The target is a DUF1440 domain-containing protein from Corallococcus.

Target sequence: MIRWNRSLPFARPERGALLKDILIGAVGGALGTFAMNQAQALMAKLGESKQQDASPQQEPATEKAARKLAEPVGVHLEGEQKKRAGNAVHWSYGTLWGAIHGAMHERVPLAGRLFGVGFGLGLFLFGDELAVPVLGLAPPPQKVPVKTHLSALAAHLVYGTAAEGTYRVVRRALS

Starting minibinder sequence: DDDELSATEISALLLIEASIEFWNGESIVKTLEAGLEILKEAAQSPDPEDAITATIMYPVFEMLLEKSKELEAQ

Predicted starting complex, target first:
């Protein structure tokens, strides 16, 4: 049975508890990103072997974001450097959302529902289907093939499940 | 004792294990098959969140297993 703490507010001497939750969430986000990466790599290897022609918009959203972040400091990312920077953006994004999830987990009643499926689906819908296209980092979702949407959804479900499972296991171990 | 892992938590750890195996170039087939068995049982859990989560994640594990077998056949 989950027990509510009635000593509110938590803000003052409970900063250590919030920081702990954020750090556990960040670990969950990092391992979730790792698991997501392997699922995406598996799916991409099979898709890549069938389709060798590059479309005009093959730049992943994370690489575009990395390039745009580097431009103000005079760095022009190309080739392998751009791929590595895009990967760093990807890891940062997944770890950041894991940290946010951890900060919310014990404070928002629905944050941990459905063992990370809710978190993964929410991030997919808010991030990939709304924020990323709106920020100009990807094409509008209606112009993206259904296969790509389903693969992305599956990858985010892997992310959310792994992140939540990690969060729960680590938090339980530290109790 | 609250140290017991739910079937869906074990499945999440199996996803991480499979990810490590894949990164190391090892087969992930057995790990994914174990996950499918756990999720099949968890889909019958009396906890509705556990059951719903397992039902949603089962086809995800199936897809990953199918892709893994296809890749190994190449």
């Amino acid at each position: 049975m989950i027990r509510w703490n009635r000593s509110l507010p938590f803000a003052r001497p409970e900063r250590g508890a919030l920081l702990k939750d954020i750090l556990i969430g960040a670990v969950g986000g990092a391992l979730g990103t790792f698991a997501m990466n392997q699922a995406q790599a598996l799916m991409a290897k099979l898709g890549e072997s069938k389709q060798q022609d590059a479309s005009p918009q093959q730049e992943p959203a994370t690489e575009k974001a990395a390039r745009k972040l580097a431009e103000p400091v005079g760095v022009h990312l190309e080739g392998e450097q751009k791929k590595r920077a895009g990967n760093a953006v990807h890891w940062s994004y997944g770890t950041l959302w894991g940290a946010i999830h951890g900060a919310m987990h014990e404070r928002v009643p629905l944050a941990g529902r459905l063992f990370g499926v809710g978190f993964g689906l929410g991030l997919f819908l808010f991030g990939d289907e709304l924020a990323v296209p709106v920020l100009g980092l990807a094409p509008p979702p209606q112009k993206v093939p259904v296969k790509t949407h389903l693969s992305a959804l599956a990858a985010h479900l892997v992310y959310g499940t792994a992140a939540e499972g990690t969060y729960r296991v680590v938090r339980r171990a530290l109790s | 004792d609250d140290d017991e892992l739910s079937a869906t938590e074990i499945s999440a750890l199996l996803l991480i294990e499979a990810s490590i195996e894949f990164w190391n170039g090892e087969s992930i087939v057995k790990t994914l098959e174990a996950g499918l068995e756990i999720l099949k049982e968890a889909a019958q859990s009396p906890d509705p969140e556990d059951a719903i989560t397992a039902t949603i994640m089962y086809p995800v594990f199936e897809m990953l297993l199918e892709k893994s077998k296809e890749l190994e056949a190449q």

All structures and effects on binding described here come from computational prediction, not laboratory measurement.

The first candidate changes D to E at position 2, in the binder's N-terminal loop, and E to D at position 49, in helix 3, and is predicted to lose affinity for the target. Both edits keep the negative charge and alter only side-chain length. Neither this candidate nor the starting design can be placed reliably on the target, so contacts offer no explanation. The starting design remains the reference.

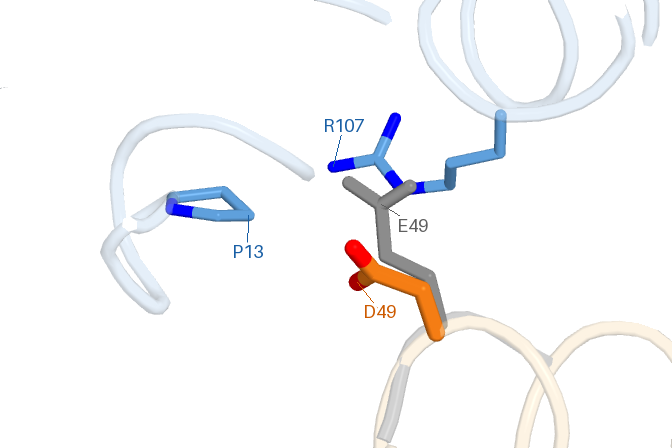
E to D at position 49, with the old binder overlaid on the new pose near target P13 and R107; the old side chain is gray, the new one orange and target residues blue. Here and below, any dashes link polar atoms that lie close in one sampled model; a bond that most other predictions lack is treated as absent in the text.

With E to Q at position 49 and S to A at position 68, both in helix 3, affinity declines in silico relative to the reference. The pair removes a charge and a hydroxyl group, but the binding mode stays uncertain, and neither edit is kept.

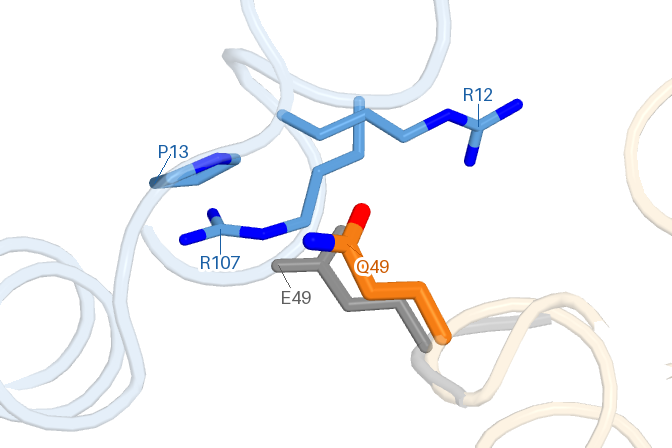
E to Q at position 49, with the old binder overlaid on the new pose near target R12, P13 and R107.

With T to K at position 8 in helix 1 and I to V at position 56 in helix 3, the binder is expected to hold the target less firmly. One edit adds a long, positive side chain and the other trims a hydrophobic one. There is no dependable pose from which to judge either, and both are dropped.

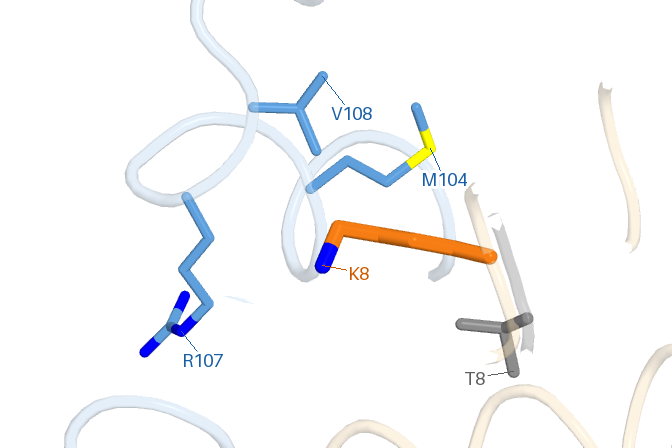
T to K at position 8, with the old binder overlaid on the new pose near target M104, R107 and V108.

Changing F to Y at position 22 in helix 1 and D to F at position 50 in helix 3 weakens predicted binding. The added hydroxyl and the new aromatic ring leave the binder's placement unresolved, and the reference stands.

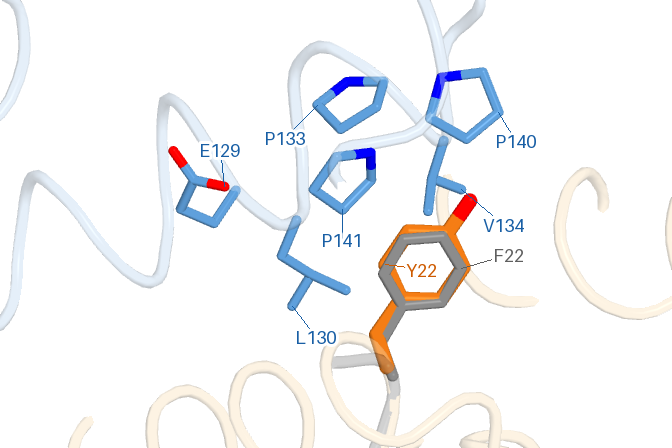
F to Y at position 22, with the old binder overlaid on the new pose near target E129, L130, P133, V134, P140 and P141.

The candidate with P to E at position 48 and S to G at position 68, both in helix 3, is predicted to gain greatly in affinity. A defined pose now emerges, yet binder E48 has no consistent partner and G68 only grazes target L42. Replacing the proline may relax the start of the helix, and glycine may leave room for a closer approach, but neither edit is tested alone. This candidate becomes the reference.

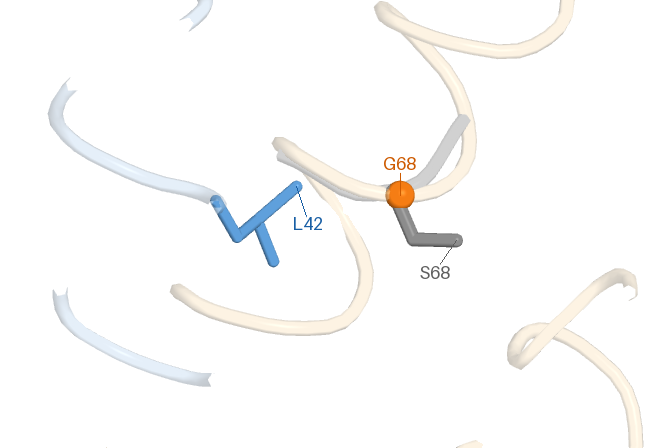
S to G at position 68, with target L42.

For T to E at position 8, computed affinity falls far below that of the reference. Binder T8 rests against target E164 and R168, whereas the variant has no reliable pose. Glutamate could in principle pair with R168, but its extra length and its repulsion from E164 plausibly outweigh that. The edit is discarded.

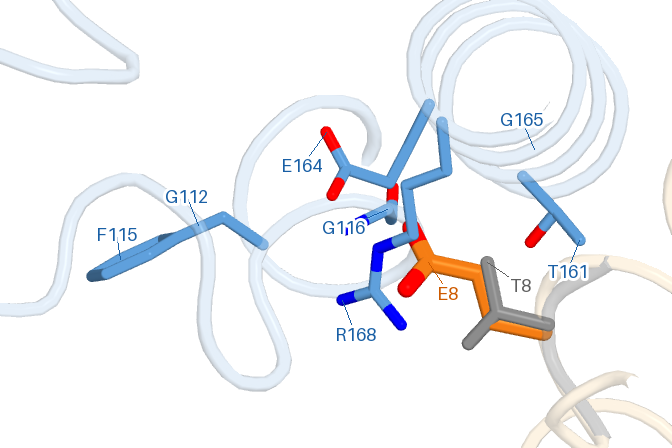
T to E at position 8, overlaid on the earlier pose near target F115, E164 and R168.

With E to L at position 9 in helix 1, the modelled binder holds the target much less firmly. In the reference, binder E9 lies against target R168 and V169 and forms a salt bridge with R172. Leucine cannot replace that charge pair, which probably explains why the pose becomes uncertain. E9 is retained.

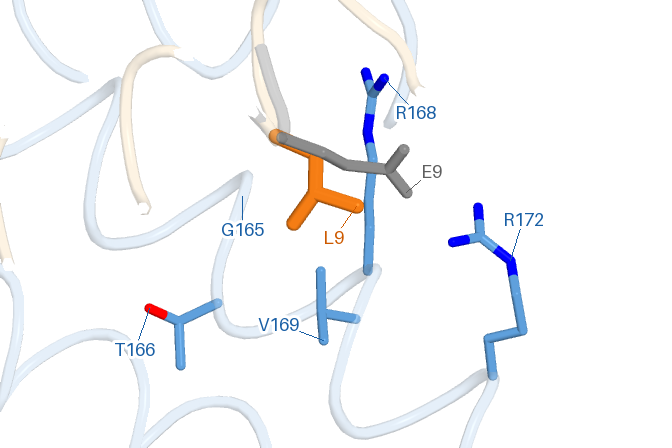
E to L at position 9, overlaid on the earlier pose near target R168, V169 and R172.

Changing Q to L at position 74, the binder's C-terminus, sharply weakens predicted binding. Q74 only brushes target L46, yet the variant loses its defined pose. So slight a contact does not explain so large an effect, although an exposed chain end may suit a polar residue better. The reference is unchanged.

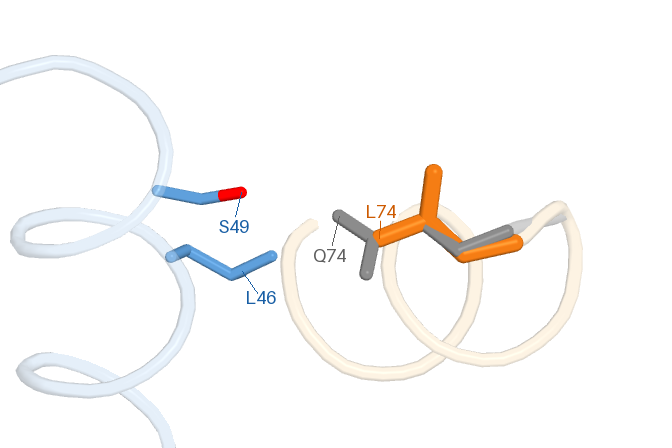
Q to L at position 74, overlaid on the earlier pose near target L46 and S49.

The candidate with D to P at position 2 and T to S at position 8 is expected to gain affinity. Binder D2 has no steady partner, whereas P2 makes a backbone hydrogen bond to target R172. The smaller S8 sits against target F115 instead of E164 and R168.

Other helix 1 contacts shift as well. Binder E9 and A12 move onto target F115, with E9 leaving R168 and A12 leaving A162 and G165, while binder I16 picks up A162. Gathering around the aromatic ring may seat the helix better, though the two edits cannot be separated. Both enter the reference.

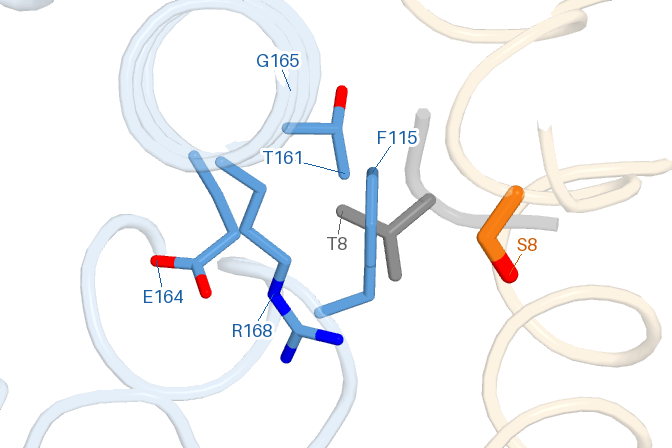
T to S at position 8, with target F115, E164 and R168.

In silico, A to G at position 12 in helix 1 lowers affinity substantially. The methyl group of binder A12 lies against target F115, while G12 only skims T161 and A162. Binder E9 trades target V169 for R168, and binder W23 loses Q38. New packing of binder L13 on V169 and binder I16 on L31 does not compensate. Glycine probably costs both a snug contact and helix stability, and A12 stays.

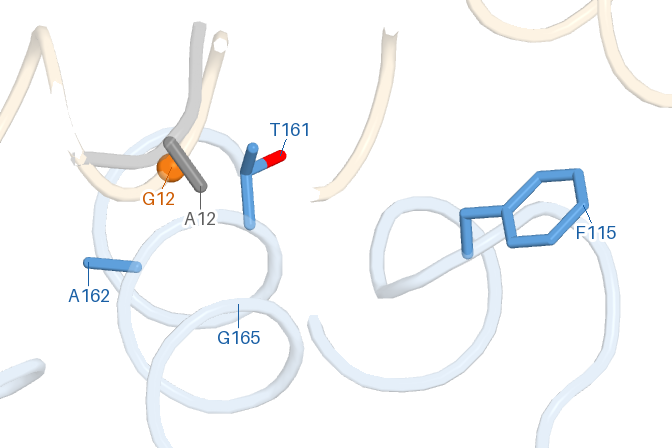
A to G at position 12, with target F115, T161, A162 and G165.

With K to Y at position 67 in helix 3, the binder is predicted to hold the target more firmly. Binder K67 lies across target L42 and L46, and Y67 keeps both while adding M43. Binder M63 meanwhile moves from target M43 to A154. A broad ring likely covers this hydrophobic patch better than a flexible, charged chain does. The edit is carried into the reference.

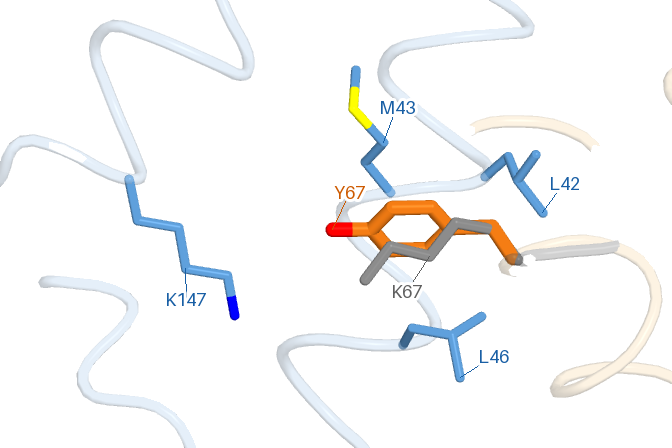
K to Y at position 67, with target L42, M43, L46 and K147.

Changing I to L at position 28 in helix 2 and M to V at position 57 in helix 3 leaves computed binding about as it is. Either residue at position 28 makes only glancing contact with target L42. Binder M57 packs against target V117, L157 and T161, whereas the shorter V57 just reaches V117 and T161, and binder T53 loses target F115. The thinner packing appears tolerated in this pair, but the reference is kept.

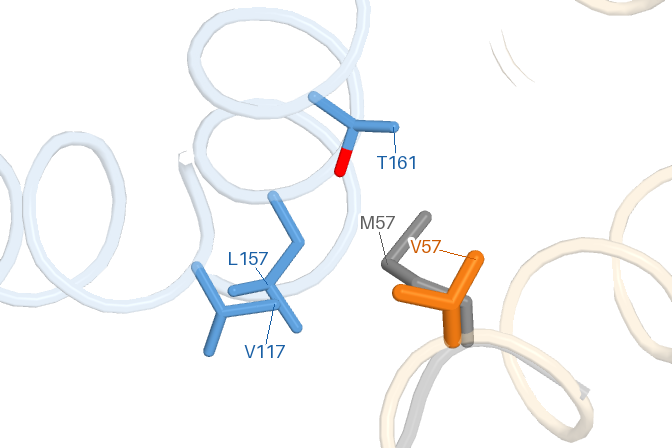
M to V at position 57, with target V117, L157 and T161.

The candidate with F to M at position 22 is predicted to roughly keep the affinity of the reference. Both side chains lie against target Q38, A41, L42 and K45. Elsewhere, binder L71 gains target L42 and binder I16 loses A162. Hydrophobic bulk thus seems to matter more here than aromaticity. With no clear gain, F22 stays.

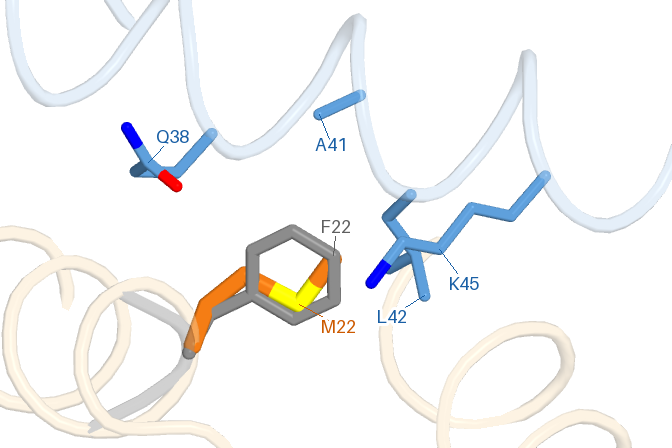
F to M at position 22, with target Q38, A41, L42 and K45.

For L to I at position 13 in helix 1 together with E to W at position 49, modelled affinity declines. Position 13 stays in marginal contact with target V169. Binder E49 packs against target L114 and hydrogen-bonds to its backbone, whereas W49 lies on R113 and L114 without that bond. Binder T53 also loses target F115, while binder L15 gains T161. The missing hydrogen bond is a plausible cause, though not an isolated one, and neither edit is kept.

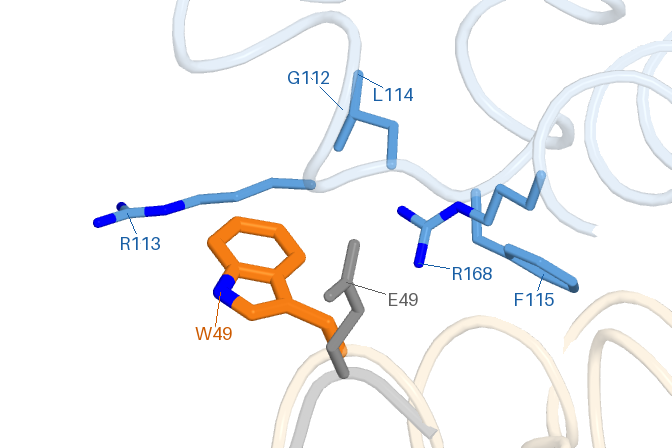
E to W at position 49, with target R113, L114 and F115.

With L to S at position 15 in helix 1, the binder is expected to hold the target far less firmly. Binder L15 packs against target V158, but S15 only grazes A162, and binder M63 loses target A154. A small polar group probably leaves this nonpolar surface poorly covered. L15 is retained.

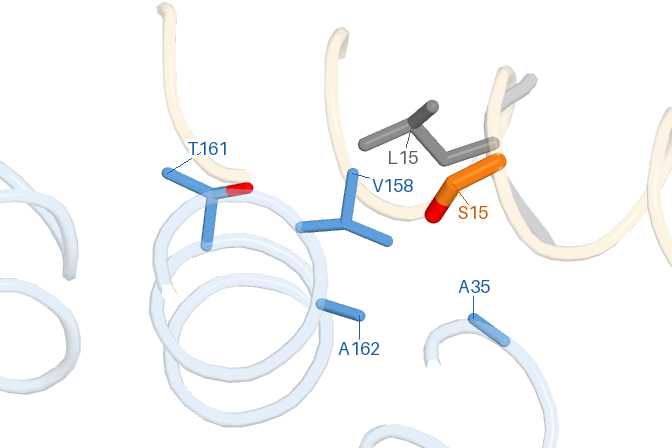
L to S at position 15, with target A35, V158, T161 and A162.

Changing E to V at position 4 in the N-terminal loop and E to F at position 49 greatly weakens predicted binding, and no reliable pose remains. Binder E4 has only a light contact with target R172, while E49 supplies the bond to the L114 backbone. Both acids sit near target arginines, so lost charge complementarity may contribute along with the lost bond. The pair is rejected.

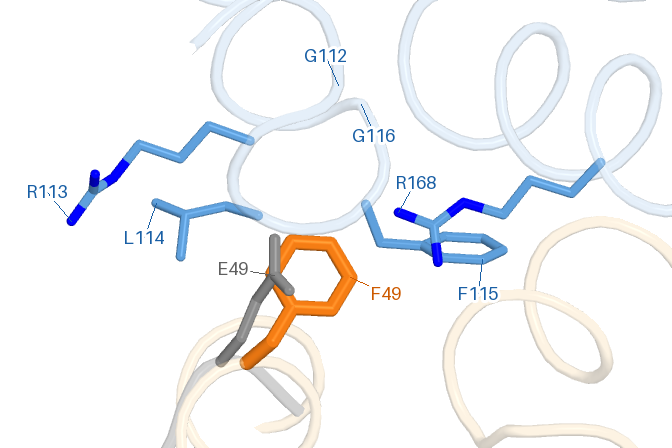
E to F at position 49, overlaid on the earlier pose near target R113, L114 and R168.

The candidate with D to N at position 3 is expected to have about the same affinity as the reference. Neither residue in this binder loop has a lasting contact with the target, which fits the apparent indifference to charge. The edit is not adopted.

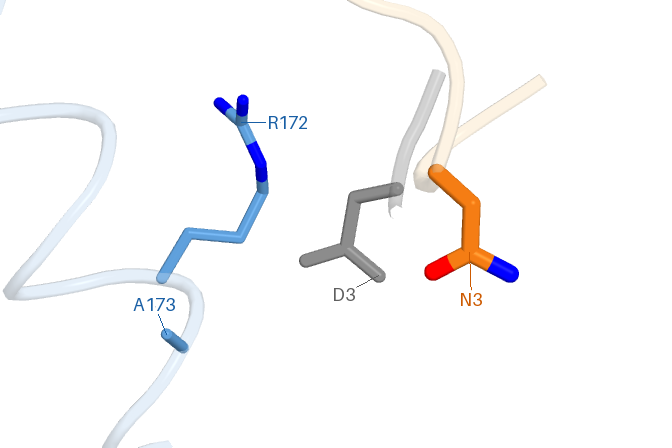
D to N at position 3, with target R172 and A173.

With E to L at position 49 and M to W at position 63 in helix 3, affinity drops steeply in silico. Binder L49 barely reaches target L114 and cannot make the side-chain hydrogen bond. Binder W63 extends the contact of M63 with target A154 to L150 and S151, but this wider footprint does not rescue the pair. The lost bond, crowding by tryptophan or both may be responsible, and the reference stands.

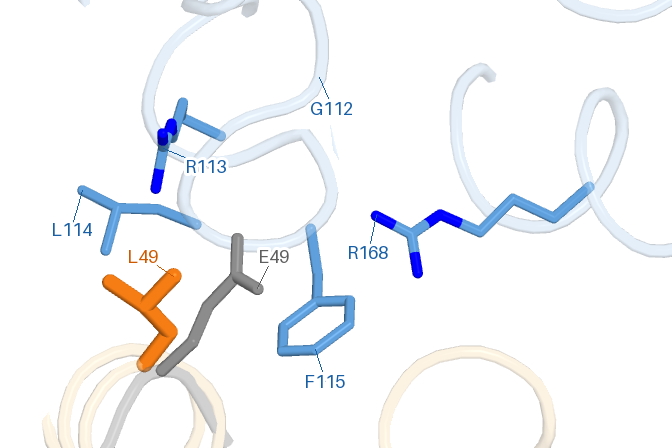
E to L at position 49, with target R113, L114 and F115.

The best design overall carries D to P at position 2, T to S at position 8, P to E at position 48, K to Y at position 67 and S to G at position 68. Its interface is modelled with confidence, and its predicted binding is far stronger than that of the starting design.

Final sequence: DPDELSASEISALLLIEASIEFWNGESIVKTLEAGLEILKEAAQSPDEEDAITATIMYPVFEMLLEYGKELEAQ

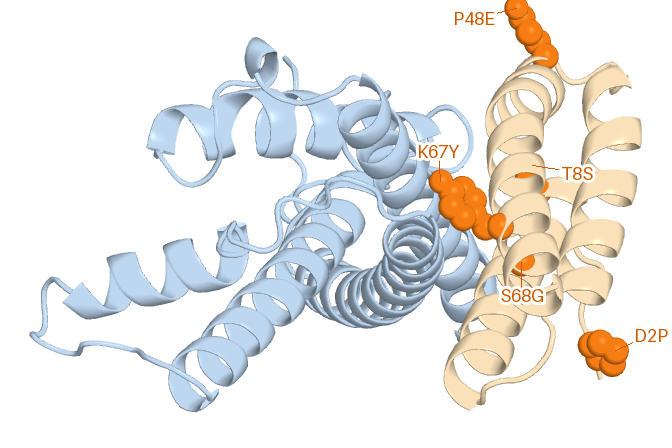
The final complex, with the target in pale blue, the binder in pale orange and side chains that differ from the start as orange spheres.

The predictions favor a largely hydrophobic face on binder helices 1 and 3, held by a few polar anchors. Helix 1 does best with small side chains at positions 8 and 12 against target F115, an acid at position 9 to pair with R172, and leucine at position 15 on V158. Binder S19, I20 and W23 cover the region around target F34, and position 22 accepts either F or M beside Q38 and L42.

On helix 3, binder E49 and T53 hydrogen-bond to the backbone of target L114. Every replacement of E49 fares worse, though each comes with a second edit. Binder I56, M57, V60, M63 and L64 provide nonpolar packing along target V117, L157, A154 and A39, and tyrosine is preferred to lysine at position 67 over L42, M43 and L46. Binder Q74 ends the interface with a hydrogen bond to target S49. E48 and G68 are favored as a pair despite making little contact.

The predictions argue against an acid at position 8, glycine at position 12, a small polar residue at position 15, and hydrophobic replacements for the polar side chains at positions 9 and 74 and, less certainly, 49.